# Reshaping a minibinder against phosphoglycerate mutase

The surface this binder covers on phosphoglycerate mutase, a glycolytic enzyme here from Taphrinomycotina fungi, is the side of a helix and the loops next to it. Small hydrophobic side chains sit there among acidic, basic and polar ones. All structures and effects on binding described here are computed predictions, not laboratory measurements.

Target sequence: MGKRDPRLYVLRHGQTAWSEIGKHTSFTDLSLTEKGAELVKKSAAAMVGENKLIDPSRIGKVFVSPRARAQETLALLGLPESVPVETTELLKEYDYGEYEGLLTKEIQEKSGKADWEIWLDGCPGGEMPEQVEARIDVLIQKARKELHEKVYDGTATEEEQQRCDVLFVAHGHILRGTAARWLNLPLNRGRDFQLDAGGVGVLSYEHHTINEPAVNRWNLIAF

Starting binder, 94 residues: MLYESYFKVKDEDDGEKFILFLIIDIDGDDVTVKIIDATNGDETELKGKAKPEIKPNSEKPDSVRFKKIEITFTDKKGKKHKAKIDKANARKKN

Structure prediction before any mutation:
């Protein structure tokens, strides 16, 4: 059976006014800047389409964050209406709580910890790392159960095998955490997966088995 | 007032792992908790009780902090479990 491995694509939203200057943005519902929208549109033209990196004919499901910046980024991909889309709170950004709108330096001062690190220390009034890890794991398992597992266990129809790819459209920290958790690494290894605004990652498997998750490509931007 | 979040828990007796989605309704002194198994990506309401121990937070009404949450529940196969969450936050559901 020469069937392709299913993929999980991740796409970080384009630039916003706060991401441009490094402010932590979770529930603050900013839109893309004009420059951010332009970059996403150009990158999508290069990477999204028949026989391109992200081929809509191979996508069975899109999950997208409810934030305006993520919704606008998805819209700029120009996916056919036939591609199913689910908006989910599971893809909201790491809840920064009291640190919303702050620069990292300001968080270090406010927390009193010069080596403060979101992956280990969490955010008072927001999420602790274990809570973020939990909801990332829920969505990964959902995507695998709904789209990927049946390709490997032989229960997928021909159409399901064709449309087994999944796309997540969301935010920097949550998608970097997704890469770590995809590989069964602790959430804090998300710090090793840089992902710029508008950046694309491709997660998949080795040796045609669900048990060997792998990173195929990471942090791609094309124009 | 409704609060919700996902929590990883471990059965105190045999170490079986779950991801639970807790919906916590705090109404004065009355606290009720809906327990949803989210471990395998499908959310299923479970029979059970959770007893959150709430830390005071008079300055931040959009969230609640828990010193611990003790949970007892019955899984889909009828097996009973006990678990505990040490320190957590939950944000107000809109």
């Amino acid at each position: 059976m020469g069937k392709r491995d299913p993929r999980l694509y991740v796409l970080r939203h384009g630039q916003t006014a706060w991401s441009e200057i490094g402010k932590h943005t979770s529930f603050t519902d900013l839109s893309l800047t004009e420059k951010g929208a332009e970059l996403v549109k150009k990158s999508a033209a290069a990477m999204v389409g028949e026989n391109k990196l992200i081929d809509p004919s191979r996508i069975g499901k899109v999950f997208v964050s409810p934030r305006a910046r993520a919704q606008e980024t998805l819209a700029l991909l120009g996916l056919p209406e036939s591609v199913p889309v689910e908006t989910t709170e599971l893809l909201k950004e790491y809840d920064y709580g009291e640190y919303e709108g702050l620069l990292t330096k300001e968080i270090q001062e406010k927390s009193g910890k010069a080596d403060w690190e979101i992956w280990l220390d969490g955010c008072p009034g927001g999420e602790m790392p274990e809570q973020v890890e939990a909801r990332i794991d829920v969505l990964i398992q959902k995507a695998r159960k709904e789209l990927h597992e049946k390709v490997y266990d032989g229960t997928a129809t021909e159409e399901e095998q064709q449309r087994c790819d999944v796309l997540f459209v969301a935010h920097g920290h949550i998608l970097r955490g997704t890469a770590a958790r995809w590989l069964n690494l602790p959430l804090n290894r998300g710090r090793d997966f840089q992902l710029d605004a508008g950046g694309v990652g491709v997660l998949s498997y080795e040796h045609h088995t669900i048990n060997e998750p792998a990173v195929n490509r990471w942090n791609l931007i094309a124009f | 007032m409704l609060y919700e979040s996902y929590f990883k828990v471990k059965d105190e007796d045999d170490g079986e792992k779950f991801i639970l989605f807790l919906i916590i309704d705090i109404d004065g002194d009355d606290v009720t908790v809906k327990i949803i198994d989210a471990t395998n990506g499908d959310e299923t309401e479970l029979k059970g009780k959770a007893k959150p121990e709430i830390k005071p937070n008079s300055e931040k009404p959009d969230s609640v902090r828990f010193k611990k949450i003790e949970i007892t529940f019955t899984d889909k196969k009828g097996k009973k479990h006990k678990a505990k969450i040490d320190k957590a936050n939950a944000r107000k559901k809109n």

The binder's first strand, Ser5 to Lys8, lies against the target helix around Gln131 and Ala134. Binder Asp42 reaches target Lys145 farther along, while binder Lys60 and Arg91 meet the loops. Each variant is built on and compared with the working design, initially this starting binder.

## S5G + I19V

This pair is predicted to weaken binding. Glycine on the first strand loses Ser5's hydrogen bond to target Gln131, while Val19 on the second still covers target Ala134 and Val138. The missing bond may matter, though both substitutions could contribute.

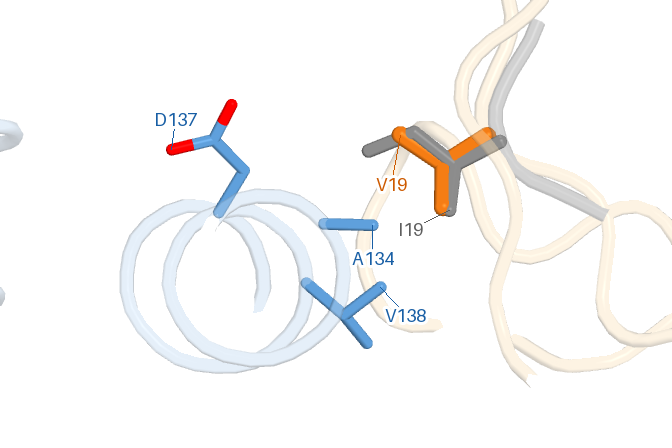
I19V near target Ala134, Asp137 and Val138, with the old side chain gray, the new one orange and the target blue. Dashes in these pictures mark polar contacts in a single prediction; the text counts only contacts that most of the models share.

## F7S + K8L

Predicted binding weakens sharply. Binder Phe7 rested against target Gln131, and Lys8 formed salt bridges with target Glu133 and Asp137. Ser7 makes no lasting contact, and Leu8, with no charge to offer the acids, only grazes Ala134.

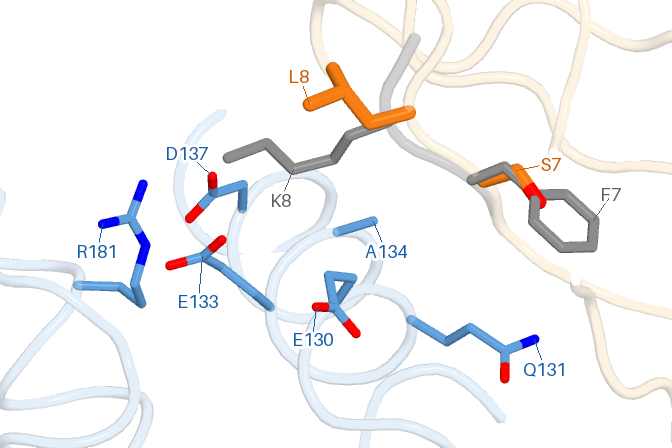
F7S and K8L near target Gln131, Glu133, Ala134 and Asp137.

## K60G + R91I

These substitutions are predicted to weaken binding greatly, and the binder can no longer be placed reliably. Its loop residue Lys60 had leaned on target Glu98, while Arg91 lay against Phe27, paired with Asp95 and hydrogen-bonded to the Gly125 backbone. Isoleucine cannot supply those polar interactions, a plausible part of the loss.

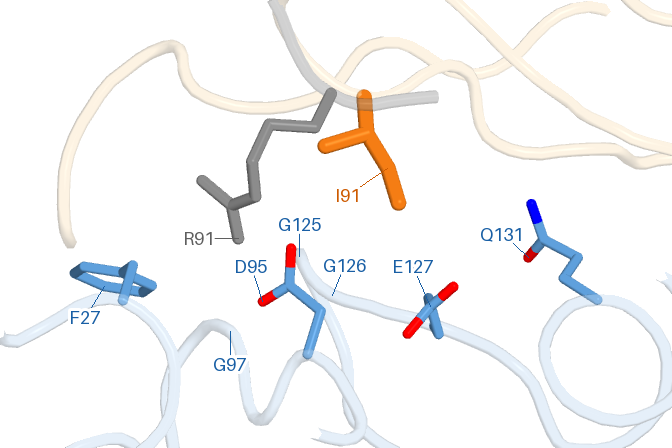
R91I, overlaid on the earlier pose, near target Phe27, Asp95 and Gly125.

## S5H + Y6M + T39L

Binding is predicted to weaken. Locally, things look fine: His5 hydrogen-bonds to target Glu127 and Gln131, Met6 keeps Tyr6's partners, and Leu39 settles against Val138 and Gln141. Elsewhere, binder Ala38, Asp42 and Lys60 lose interactions, which may outweigh the gains.

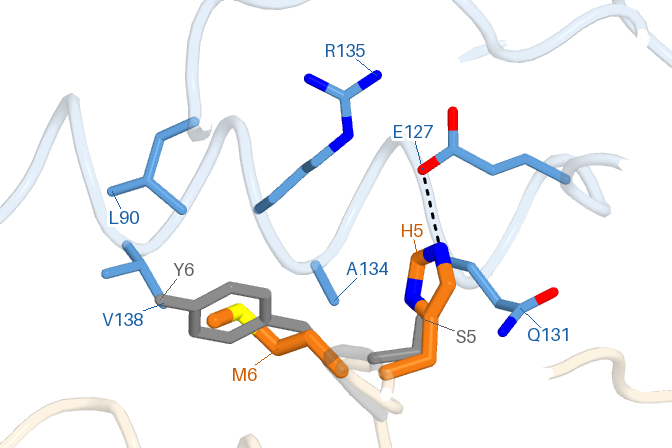
S5H and Y6M near target Leu90, Glu127, Gln131 and Val138.

## F7L + G41Q

The prediction is weaker binding. Leu7 takes Phe7's place against target Gln131. In a binder loop, Gln41 reaches the target's Val138 backbone, Lys142 and Lys145, an area glycine only brushed. The added bulk may disturb that loop, since Ala38 leaves Val138 and Asp42 loses its salt bridge to Lys145.

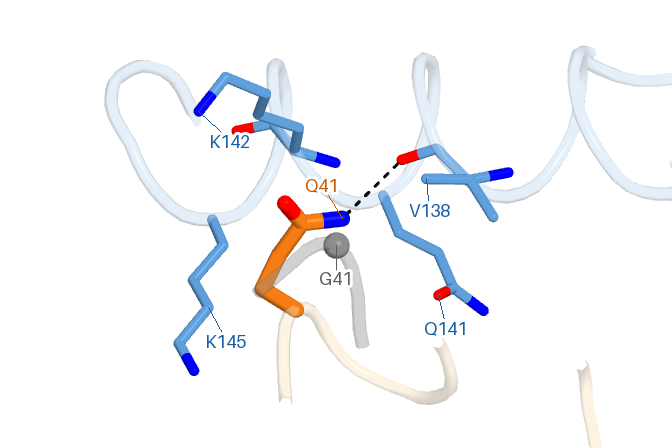
G41Q near target Val138, Gln141, Lys142 and Lys145.

## Y6S + F7M

Predicted binding falls steeply. Binder Tyr6 had spread across target Leu90, Ala134, Arg135 and Val138, whereas serine only hydrogen-bonds to the Gln131 backbone. Met7 gives up Phe7's contact with Gln131. Binder Phe21 now meets Leu90 and Val138, apparently without making up for the missing rings.

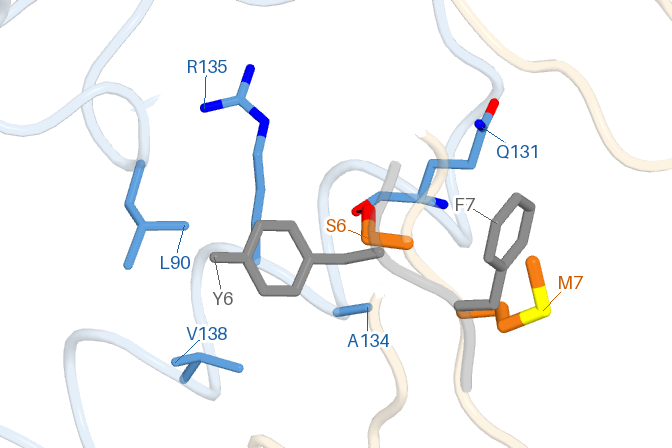
Y6S and F7M near target Leu90, Gln131, Ala134, Arg135 and Val138.

## N40D + R65S

Together these are predicted to strengthen binding, and both enter the working design. Binder Asn40 only skimmed the helix, but the similarly sized aspartate forms a salt bridge with target Lys145, joining Asp42. Ser65 lightly touches Gly125, where arginine had no stable contact. The new charge pair is the likelier explanation, though it is not tested alone.

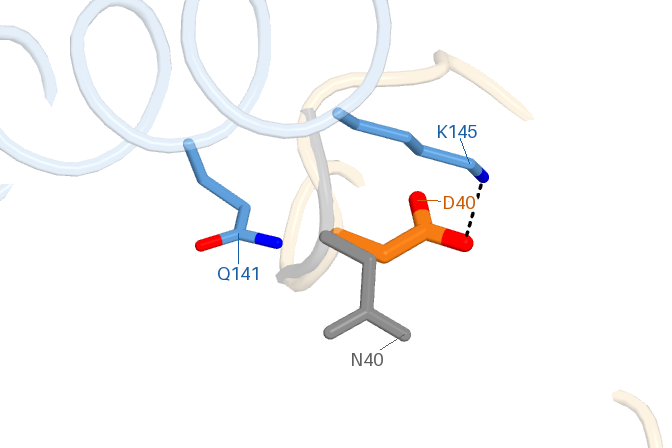
N40D near target Gln141 and Lys145.

## S5T + K8Y + S65H

This variant is predicted to weaken binding. Thr5 keeps the hydrogen bond to target Gln131, and His65 stays clear of the target. Tyr8 covers Glu133 and Ala134 and hydrogen-bonds to Asp137, but Lys8's salt bridges are gone, suggesting that a neutral donor is a poor replacement for a positive charge.

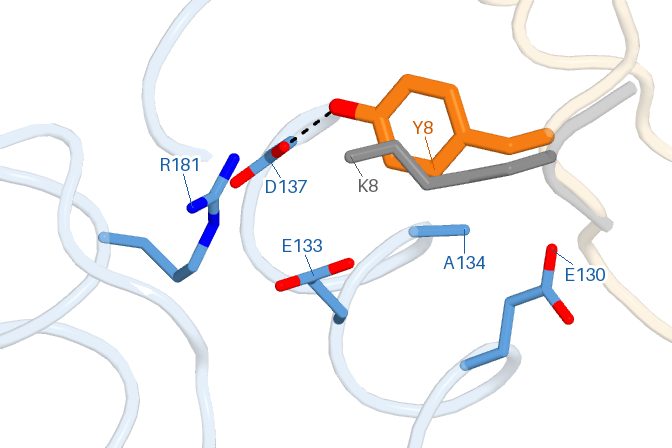
K8Y near target Glu133, Ala134 and Asp137.

## D37E + K60I

Much weaker binding is predicted. Binder position 37, on the third strand, has no persistent target contact with either acid. Ile60 loses only Lys60's faint touch on target Glu98. The contacts do not explain a drop this large.

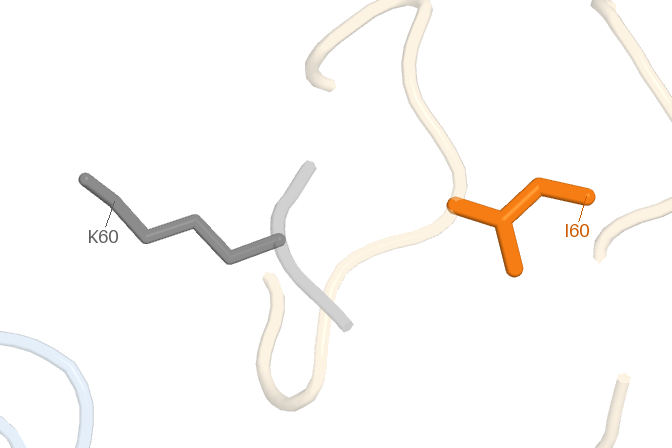
K60I, with the old binder overlaid on the new pose and no target residue close enough to draw.

## K8E + T39Q

The pair is predicted to weaken binding severely. Glu8 puts a negative charge beside target Glu133 and Asp137, so repulsion probably replaces Lys8's attraction. Gln39, like threonine, only brushes Gln141. Binder Asp40 and Asp42 also lose their salt bridges to target Lys145.

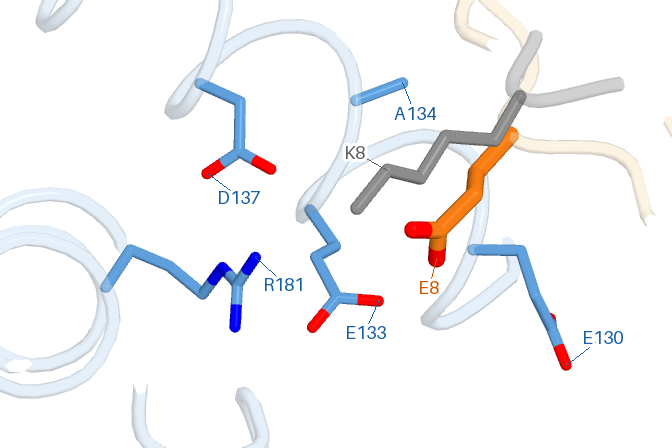
K8E near target Glu133, Asp137 and Arg181.

## F7S + D40Y

Here predicted binding weakens. Ser7 again loses the ring's contact with target Gln131, and Tyr40 trades a salt bridge to Lys145 for glancing contacts. The decline is smaller than with F7S + K8L, hinting that Lys8 mattered there, although the working design has since changed.

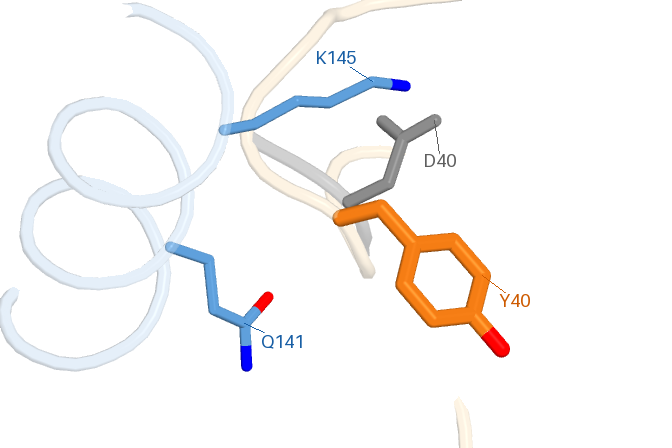
D40Y near target Gln141 and Lys145.

## T32S + V33A + K60I

Stronger binding is predicted, and the working design takes all three substitutions. Binder positions 32 and 33, on the third strand, stay off the target. Ile60 now nestles against target Glu98 and Gly125, and binder Ser63 also settles against Gly125. The same isoleucine made no such contacts alongside D37E, so its effect seems to depend on the accompanying substitutions, perhaps through how the loop is positioned.

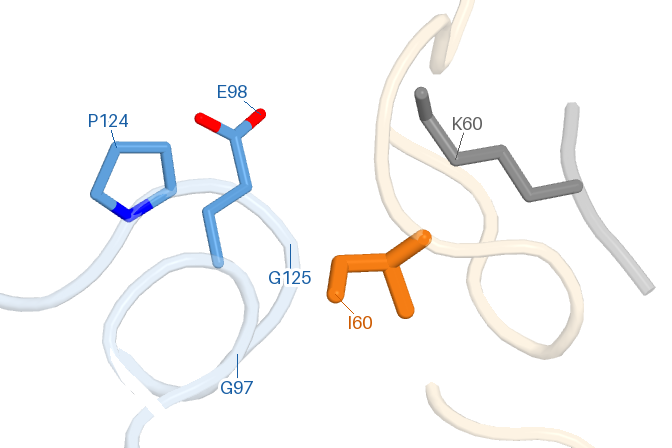
K60I, with the old binder overlaid on the new pose, near target Gly97, Glu98, Pro124 and Gly125.

## K55I + D86L

Predicted binding is essentially unchanged, and the working design stays as it is. These positions, on the binder's fourth and sixth strands, do not engage the target before or after, which may be why swapping charges for hydrophobic groups does so little.

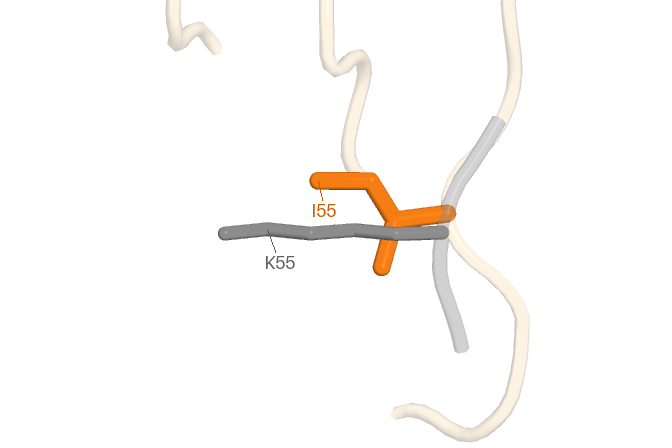
K55I, with no target residue close enough to draw.

## F21Y + I60V

This combination is predicted to strengthen binding and becomes the working design. Position 21, on the binder's second strand, has no sustained target contact with either ring. Val60 keeps isoleucine's contacts with target Glu98 and Gly125 and adds Gly97. A shorter branched side chain may fit better against these exposed glycines, though Tyr21 could help indirectly. Binder Arg91 loses its hydrogen bond to Gly125 but keeps its salt bridge to Asp95.

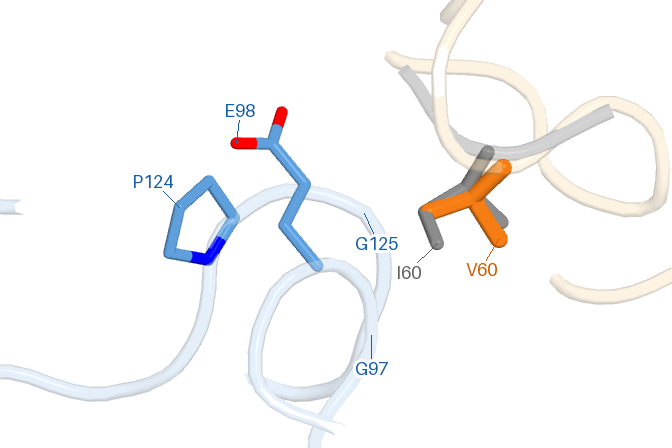
I60V near target Gly97, Glu98, Pro124 and Gly125.

## Y6A + R91N

A large loss of binding is predicted. Ala6 reaches only target Ala134, abandoning Tyr6's contacts with Leu90, Arg135 and Val138. Asn91, on the seventh strand, hydrogen-bonds to Gln131 and the Gly126 backbone but leaves Phe27 and Asp95. The binder shifts on the target, as might follow from shrinking both large side chains.

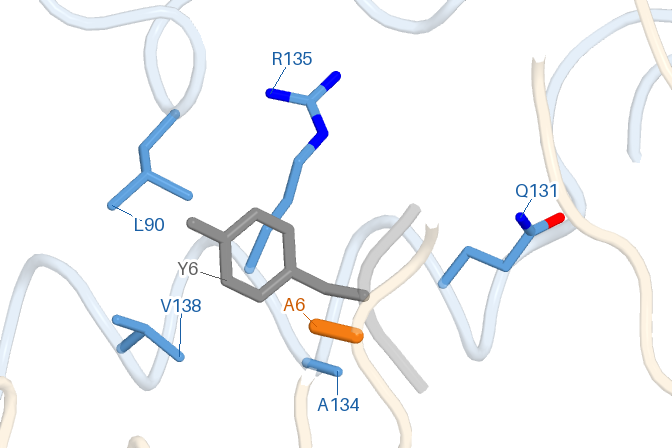
Y6A near target Leu90, Ala134, Arg135 and Val138.

## S5T + A38V

These substitutions are predicted to weaken binding drastically. Thr5 still bonds to target Gln131 and Val38 still meets Val138, yet binder Tyr6, Phe7 and Lys8 lose contact with Val138, Gln131 and Glu133, respectively. Extra bulk at either site may prop the first strand away from the helix.

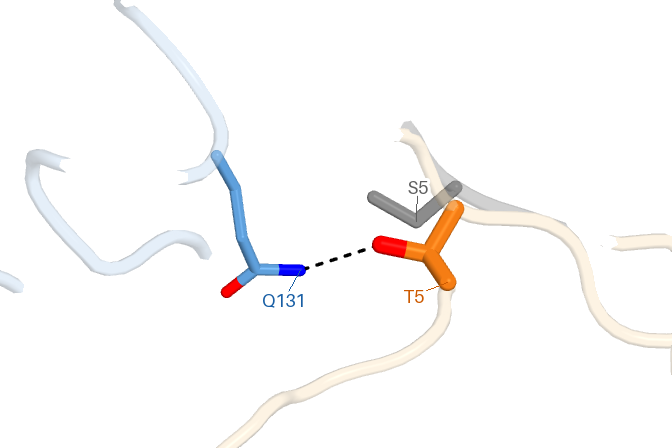
S5T beside target Gln131.

## I19N + A38M + A88R

Predicted binding is far weaker. Asn19 hydrogen-bonds to the target's Ala134 backbone but loses isoleucine's hydrophobic contact with Val138, which Met38 still touches. Arg88, replacing a marginal alanine on the seventh strand, gains a salt bridge to target Glu130. Meanwhile binder Phe7, Asp40 and Ser63 lose interactions, so the larger side chains may be disturbing the overall fit.

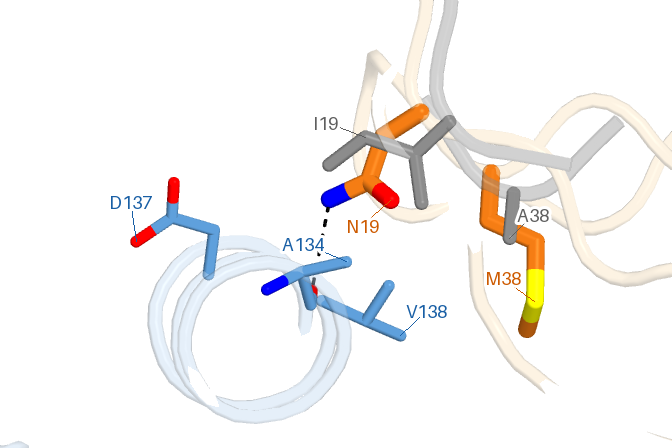
I19N and A38M near target Ala134, Asp137 and Val138.

## D40E + R91Y

This pair is predicted to weaken binding substantially. Glu40 keeps aspartate's charge but lies against target Lys145 without a salt bridge, and binder Asp42 loses its bridge too. Tyr91 contacts Gly126, Glu127 and Gln131 instead of arginine's partners, Phe27 and Asp95. Lost charge pairs on both sides of the interface are a likely cause.

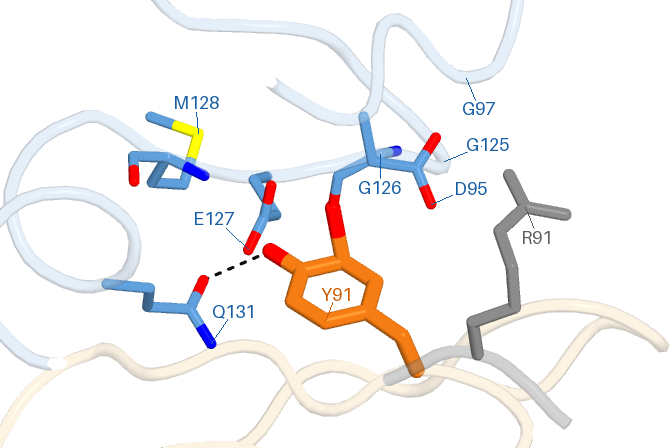
R91Y near target Asp95, Gly126, Glu127 and Gln131.

## What this target wants from a binder

The best design overall is the one reached with F21Y + I60V. Relative to the start it carries F21Y, T32S, V33A, N40D, K60V and R65S, and it is predicted to bind far more strongly, with a confidently modelled interface.

Final binder: MLYESYFKVKDEDDGEKFILYLIIDIDGDDVSAKIIDATDGDETELKGKAKPEIKPNSEVPDSVSFKKIEITFTDKKGKKHKAKIDKANARKKN

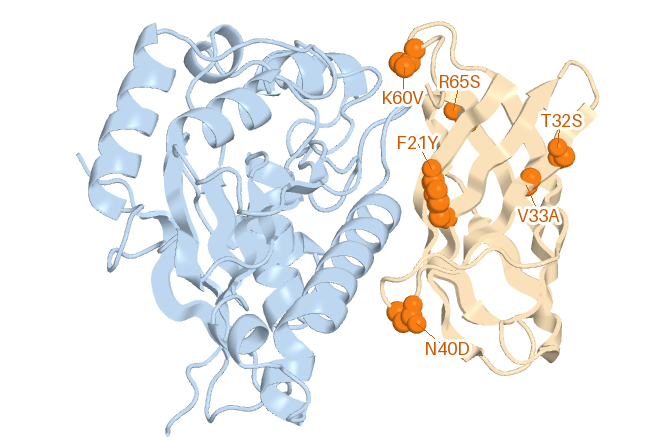
The final complex, with the target pale blue, the binder pale orange and side chains that differ from the start as orange spheres.

Because substitutions always came in groups, each preference is an inference. Along the helix, the predictions favor keeping the binder's first strand intact: Ser5 bonding to target Gln131, aromatic Tyr6 over Leu90, Arg135 and Val138, Phe7 against Gln131, and positive Lys8 between Glu133 and Asp137. Target Val138 also appears to suit hydrophobic Ile19 and small Ala38, while Lys145 is best met by short acids at binder positions 40 and 42.

At the target's loops, the predictions favor a compact hydrophobic residue such as valine at binder position 60, against Gly97, Glu98 and Gly125. They also favor Arg91, which has the reach and charge to engage Phe27 and Asp95.

The predictions argue against shrinking the aromatics at binder positions 6 and 7, removing the positive charge at 8 or 91, and adding bulk from 38 to 41. Above all, they discourage gaining a new contact at the cost of established ones elsewhere on the interface.